# Nanobody variants against a ribosomal subunit interface protein

The target is a ribosomal subunit interface protein from Candidatus Curtissbacteria.

Target sequence: MKVSITAIHLKEFPKAKEYAQSKIESLAKYHPHLEAVNVRLIGKKSHRGQEQDYYCELIIHIPKHRIEILDSERAINKAIDKAIERAKKTLVRYKEKGISKKHKAAIRAKTVRRI

Starting nanobody, numbered sequentially: QVQLQESGGGLVQAGGSLRLSCAASGSVSSIFAMGWYRQAPGKQRELVAHSTKSGYLNYADSVKGRFTISRDNAKNTVYLQMNSLKPEDTAVYYCNAFEFDSSGPVIDYWGQGTQVTVSS

This is the structural model for those sequences.
């Protein structure tokens, strides 16, 4: 699995990068053929004031698919957590779709034979 | 509020070994990573190694293969085993712990520093 982590307007990038790397390593167990994860960490001030929004973009490559996730929170570690949690669910769903497609094909084959 | 207590520095000949330790106390449950930075005279403080709660390890390139960080989560303590020491490893070594504040900033905690001197 190849990992790339970059930042835009993020003052504390070295430590946010450490956090993201530690969380991305956990993704490998949710899909057997995880090829790459590209991460972009984004700091952005609210147009209206003092609050800062943080974004985590994940681009995840598995065979024949590209998964794109963008999540935001008031803290960069929380944005990362939110994006990673959606990534886990999405990776499991792709793995289960493969199992479900095989199951549905087996059911249709049995139905045809009964006729 | 986190307090860091470090020990284990000293004088050693090149090729020798030292083991540093750093114990964290106080509000330790939110600490994300613990480890060491070092600062040689006339140079900027640089990361040496961190260990996260989940076991992710981050090393500076200059120490990979020679230094090993480990963590005892029950004691909130990290250890730095420094092998094959070189004169260029001479520095003050500072224990560091960090966490993320609920509103976004990184919060750093620092130890007092311990001198490591490697003679040729």
């Amino acid at each position: 699995m190849k990992v790339s982590i970059t930042a835009i307007h993020l003052k504390e990038f070295p430590k946010a990068k450490e956090y993201a790397q530690s969380k991305i390593e956990s993704l490998a167990k949710y899909h057997p053929h995880l090829e790459a994860v590209n991460v972009r960490l984004i700091g952005k001030k609210s147009h209206r004031g003092q609050e800062q929004d943080y974004y985590c973009e994940l681009i995840i490559h598995i065979p024949k698919h590209r998964i794109e996730i963008l999540d935001s929170e008031r803290a960069i570690n929380k944005a990362i957590d939110k994006a990673i949690e959606r990534a886990k669910k999405t990776l499991v769903r792709y793995k289960e779709k493969g199992i479900s497609k095989k199951h549905k094909a087996a059911i249709r084959a049995k139905t045809v034979r009964r006729i | 509020q986190v307090q860091l207590q470090e020990s284990g520095g000293g004088l050693v000949q090149a090729g020798g070994s030292l083991r540093l330790s750093c114990a964290a106390s106080g509000s330790v449950s939110s600490i994300f990573a613990m480890g060491w930075y070092r600062q040689a005279p006339g140079k900027q403080r640089e990361l040496v190694a961190h260990s996260t709660k989940s076991g992710y390890l981050n090393y500076a390139d200059s120490v990979k293969g020679r230094f090993t960080i480990s963590r005892d989560n029950a004691k909130n303590t990290v250890y730095l085993q420094m092998n094959s020491l070189k004169p260029e490893d001479t520095a003050v070594y500072y224990c560091n712990a960090f966490e993320f504040d609920s509103s976004g900033p990184v919060i750093d905690y620092w130890g007092q520093g311990t001198q490591v001197t490697v003679s040729s």

All structures and binding effects described here are computed predictions, and none has been measured.

## 1. Phe98 to Trp

Q: The binder's Phe98, in CDR3, rests against Lys15 and Glu18 on a target helix. Is Phe98 to Trp predicted to bind better or worse than the starting design?

A: Far better, and this becomes the working design. Tryptophan keeps both contacts and adds a hydrogen bond to Glu18, probably helping through a ring NH that phenylalanine lacks. Elsewhere on the binder, Phe32 and Thr52 gain contacts with this helix, while Tyr56, Asn58 and Phe100 each lose one.

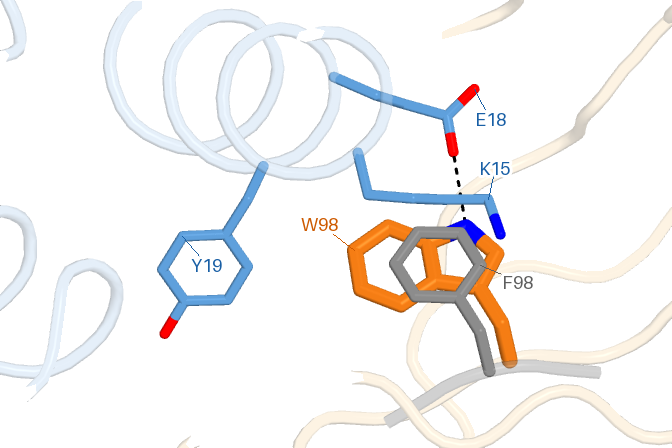
Phe98 to Trp beside target Lys15, Glu18 and Tyr19, with the old side chain gray, the new one orange and target residues blue. Throughout, dashed lines are the polar contacts of just the one model drawn; the text follows the consensus of the predictions, so the two can differ.

## 2. Phe100 to Asn and Asp108 to Tyr

Q: In CDR3, Phe100 packs against the target's Tyr19, Ile76 and Asn77, and Asp108 forms a salt bridge with its Lys15. With Phe100 to Asn and Asp108 to Tyr, is predicted binding up, down or flat?

A: Sharply down, with no reliable pose. Losing the ring, the charge or both could be responsible.

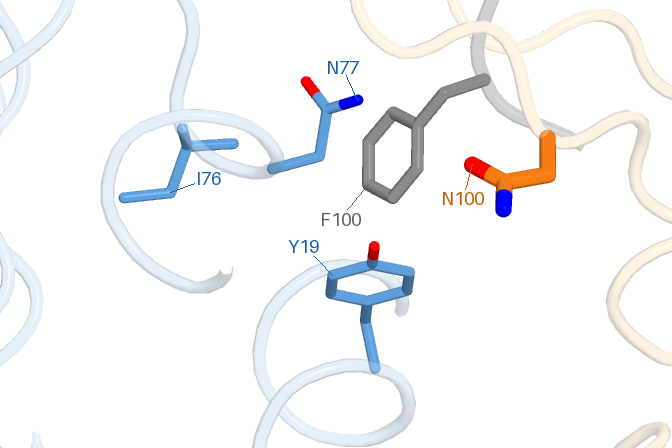
Phe100 to Asn, overlaid on the earlier pose, near target Tyr19, Ile76 and Asn77.

## 3. Asp108 to Arg

Q: Asp108 pairs with the target's Lys15. Do the predictions make Asp108 to Arg worth synthesizing for tighter binding?

A: No, it is expected to bind far worse, and its placement is uncertain. A positive side chain cannot keep the salt bridge and may repel the lysine.

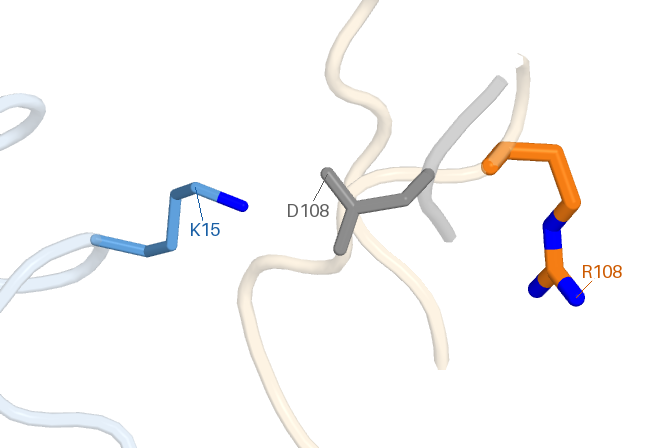
Asp108 to Arg, overlaid on the earlier pose, near target Lys15.

## 4. Ser103 to Gly

Q: Ser103, in CDR3, only grazes Ala75 in a target loop. Does Ser103 to Gly improve predicted affinity?

A: No, it is about equal, and the serine stays. Glycine grazes Ala75 too, although the binder's Ser102 loses its backbone hydrogen bond to the target's Lys78. The side chain at 103 seems to contribute little.

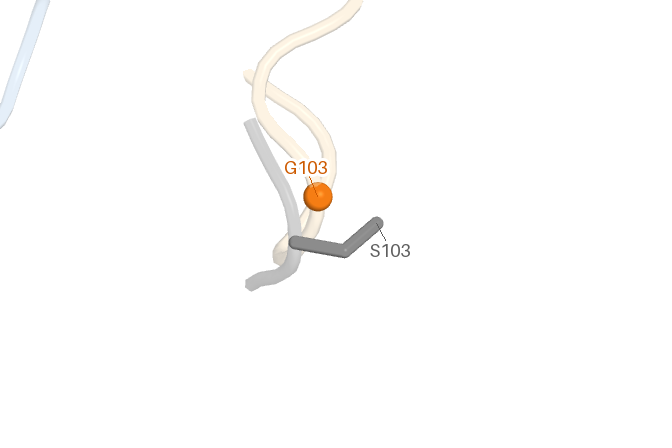
Ser103 to Gly, with no target residue close enough to draw.

## 5. Ser54 to Ala and Asp108 to Asn

Q: Ser54, in CDR2, hydrogen-bonds to the target's Ser22, while Asp108 pairs with its Lys15. Should I prioritize Ser54 to Ala with Asp108 to Asn?

A: No, predicted binding falls steeply and no dependable pose emerges. Alanine lacks the hydroxyl and asparagine the charge, but their effects cannot be separated here.

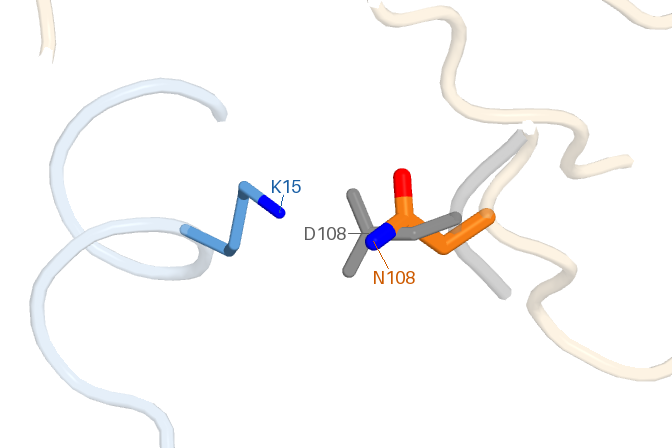
Asp108 to Asn, overlaid on the earlier pose, near target Lys15.

## 6. Phe100 to Leu

Q: Phe100 lies against the target's Tyr19, Ile76 and Asn77. Before I order Phe100 to Leu, is it expected to bind better or worse than the working design?

A: Much worse, and the complex cannot be modelled with confidence. Leucine is also hydrophobic, which suggests that this site needs the broad, flat face of a ring.

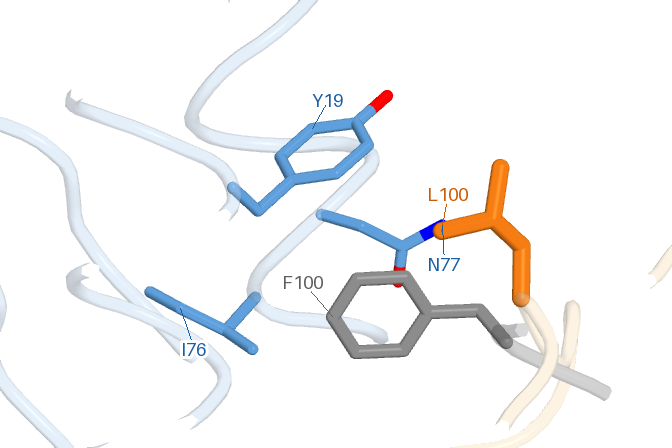
Phe100 to Leu near target Tyr19, Ile76 and Asn77.

## 7. Gly104 to Asn

Q: Gly104, in CDR3, brushes the target's Ala75 and Asn77. Does Gly104 to Asn send computed binding up, down or nowhere?

A: Far down, leaving the pose uncertain. Such faint contacts do not explain the drop. The loop may need glycine's backbone freedom, or lack room for a side chain.

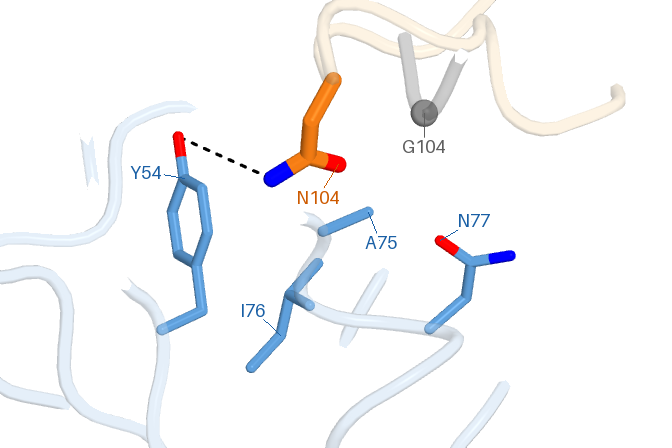
Gly104 to Asn near target Tyr54, Ala75, Ile76 and Asn77.

## 8. Ser54 to Thr

Q: The binder's Ser54 hydrogen-bonds to Ser22 on the target helix. Is Ser54 to Thr worth making for tighter binding?

A: Likely yes: predicted binding improves, and Thr54 joins Trp98 in the working design. The hydrogen bond persists, so the contacts alone do not explain the gain. Threonine's branched side chain may hold the hydroxyl more steadily.

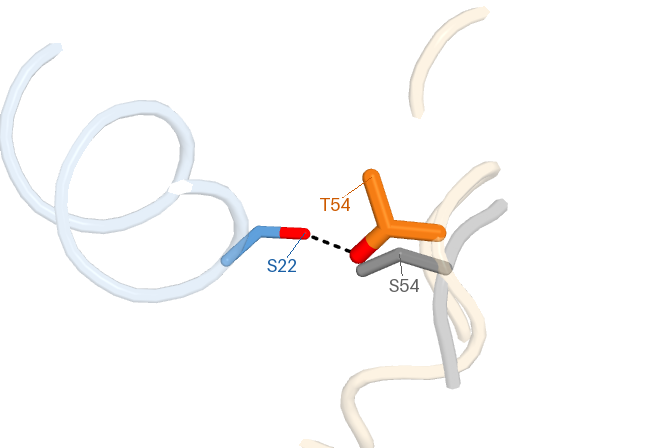
Ser54 to Thr beside target Ser22.

## 9. Tyr56 to Asn

Q: Tyr56, in CDR2, lies across the target helix at Gln21, Ser22 and Glu25. Does Tyr56 to Asn give better computed affinity than the working design?

A: No, far poorer, with no trustworthy pose. A short amide probably cannot cover the surface that the ring spans.

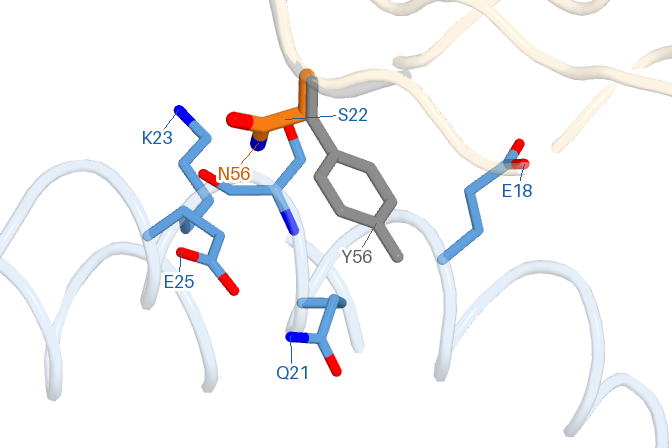
Tyr56 to Asn, overlaid on the earlier pose, near target Glu18, Gln21, Ser22, Lys23 and Glu25.

## 10. Gly104 to Asn, with Thr54 present

Q: Gly104 still lightly touches the target's Ala75 and Asn77. Does Gly104 to Asn deserve priority now that the binder carries Thr54?

A: No, predicted binding falls. Asn104 makes no lasting target contact, and the binder's Phe32, Thr52 and Thr54 all lose contacts with the target's Ser22. An altered CDR3 shape may shift how the whole nanobody sits.

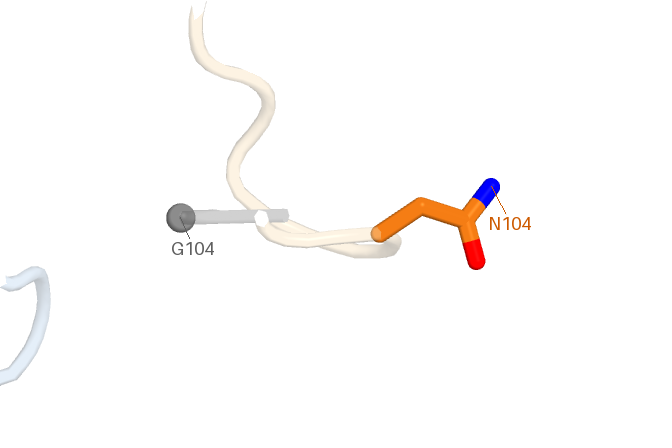
Gly104 to Asn, with the old binder overlaid on the new pose and no target residue close enough to draw.

## 11. Phe100 to Thr

Q: Phe100 bridges the target's Tyr19 on one helix and Ile76 and Asn77 on another. If I order Phe100 to Thr, should I expect better or worse binding?

A: The prediction is far worse. Threonine reaches only Tyr19, and the binder's Val106 loses its packing on the target's Glu12. The binder's Ser102 now bonds backbone to backbone with Lys78 and gains a hydrogen bond to Asp81, apparently too little to replace the ring.

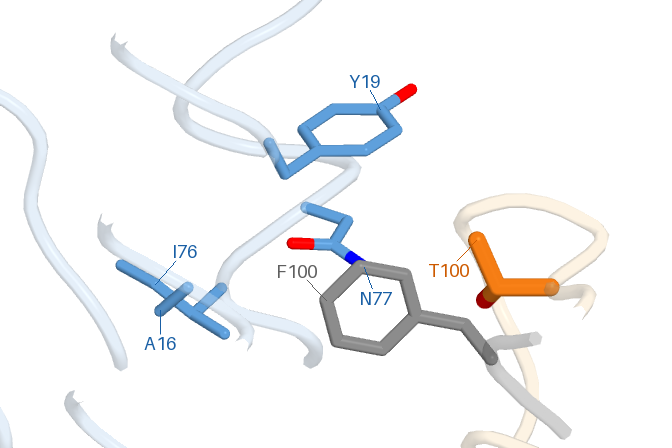
Phe100 to Thr near target Ala16, Tyr19, Ile76 and Asn77.

## 12. Phe100 to Gln

Q: Phe100 again starts out against the target's Tyr19, Ile76 and Asn77. Up, down or flat: predicted binding after Phe100 to Gln?

A: Steeply down. Glutamine packs against Tyr19 and Asn77 and even hydrogen-bonds to Tyr19, but Ile76 is lost, as is the contact between binder Val106 and target Glu12. A flexible amide seems a poor substitute for a rigid aromatic surface.

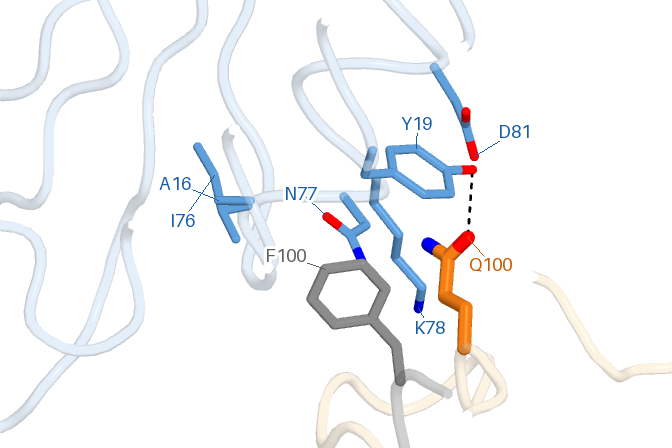
Phe100 to Gln near target Ala16, Tyr19, Ile76, Asn77, Lys78 and Asp81.

## 13. Phe100 to Tyr and Pro105 to Asp

Q: Phe100 contacts the target's Tyr19, Ile76 and Asn77, while Pro105, also in CDR3, skims its Glu12. Is Phe100 to Tyr with Pro105 to Asp worth synthesizing?

A: Probably yes: computed binding improves, and both replacements enter the working design. Tyr100 keeps a ring against Tyr19 and Asn77 but loses Ile76, and Asp105 has no consistent target contact. The contacts do not account for the gain, and neither replacement can be credited alone.

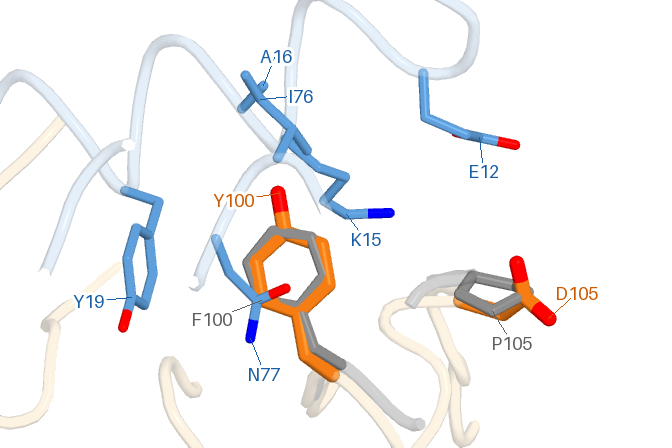
Phe100 to Tyr and Pro105 to Asp near target Glu12, Lys15, Ala16, Tyr19, Ile76 and Asn77.

## 14. Tyr56 to Gly

Q: Tyr56 covers the target's Gln21, Ser22 and Glu25. Does Tyr56 to Gly raise predicted affinity?

A: No, it is much poorer, and the binder has no convincing placement. Removing the side chain presumably leaves this stretch of helix uncovered.

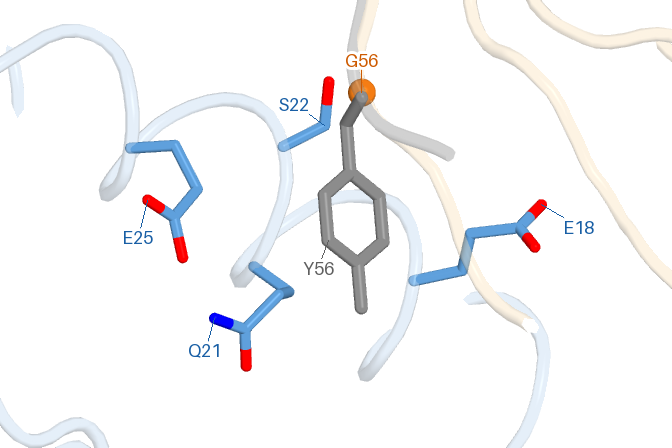
Tyr56 to Gly, overlaid on the earlier pose, near target Glu18, Gln21, Ser22 and Glu25.

## 15. Tyr56 to Lys

Q: Tyr56 packs against the target's Gln21, Ser22 and negatively charged Glu25. Should Tyr56 to Lys be a priority?

A: No, modelled binding drops sharply and the pose is unreliable. Lysine could in principle pair with Glu25, but the three replacements tried here suggest that ring packing matters more.

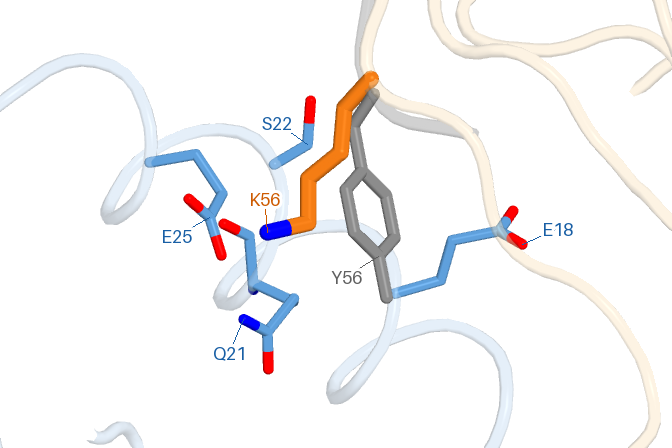
Tyr56 to Lys, overlaid on the earlier pose, near target Glu18, Gln21, Ser22 and Glu25.

## 16. Ser103 to Thr

Q: Ser103 makes marginal contact with the target's Ala75. Is Ser103 to Thr predicted to bind better or worse than the working design?

A: Neither; it is about the same, so the serine stays. Threonine touches Ala75 just as lightly, consistent with a position at the interface's edge.

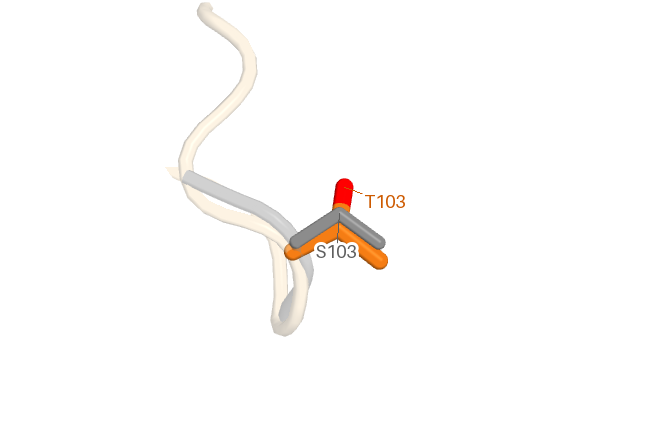
Ser103 to Thr, with no target residue near enough to show.

## 17. Val106 to Ile

Q: Val106, in CDR3, sits against the target's Glu12 and Lys15. After Val106 to Ile, is expected binding up, down or flat?

A: Flat, and the valine stays. Isoleucine meets the same two residues, so its extra carbon apparently adds little useful packing.

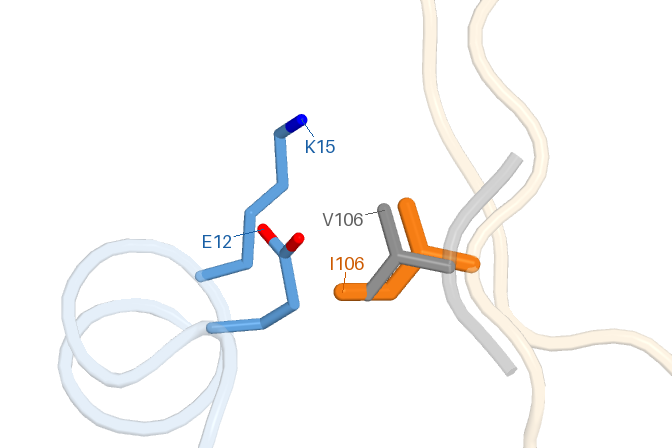
Val106 to Ile beside target Glu12 and Lys15.

## What this target wants from a binder

The best design is variant 13, which carries Ser54 to Thr, Phe98 to Trp, Phe100 to Tyr and Pro105 to Asp. It is predicted to bind far better than the start, with a confidently modelled interface.

Final sequence: QVQLQESGGGLVQAGGSLRLSCAASGSVSSIFAMGWYRQAPGKQRELVAHSTKTGYLNYADSVKGRFTISRDNAKNTVYLQMNSLKPEDTAVYYCNAWEYDSSGDVIDYWGQGTQVTVSS

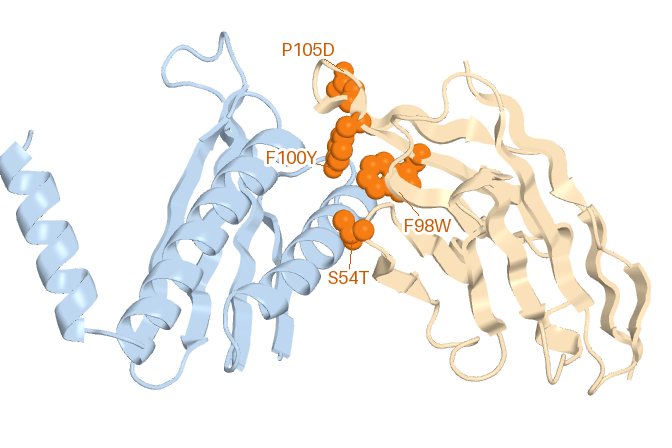
The final complex, with the target pale blue, the binder pale orange and side chains that differ from the start as orange spheres.

The predictions favor aromatic rings along the target helix from Lys15 to Glu25. Binder Trp98 packs against Lys15 and Tyr19 and hydrogen-bonds to Glu18. Tyrosine or phenylalanine at 100 meets Tyr19 and Asn77, and Tyr56 covers Gln21, Ser22 and Glu25. Phe32 also lies on this helix, though it is never varied.

Around these rings, the predictions favor matched polar groups: a negative Asp108 facing the target's Lys15, and a hydroxyl at 54, preferably threonine, facing its Ser22. The binder's His50, Thr52 and Asn58 supply further hydrogen bonds but are untested. Position 103 tolerates serine, glycine or threonine, and 106 valine or isoleucine.

The predictions argue against giving up the ring at 56 or 100, reversing the charge at 108, and replacing Gly104 with asparagine.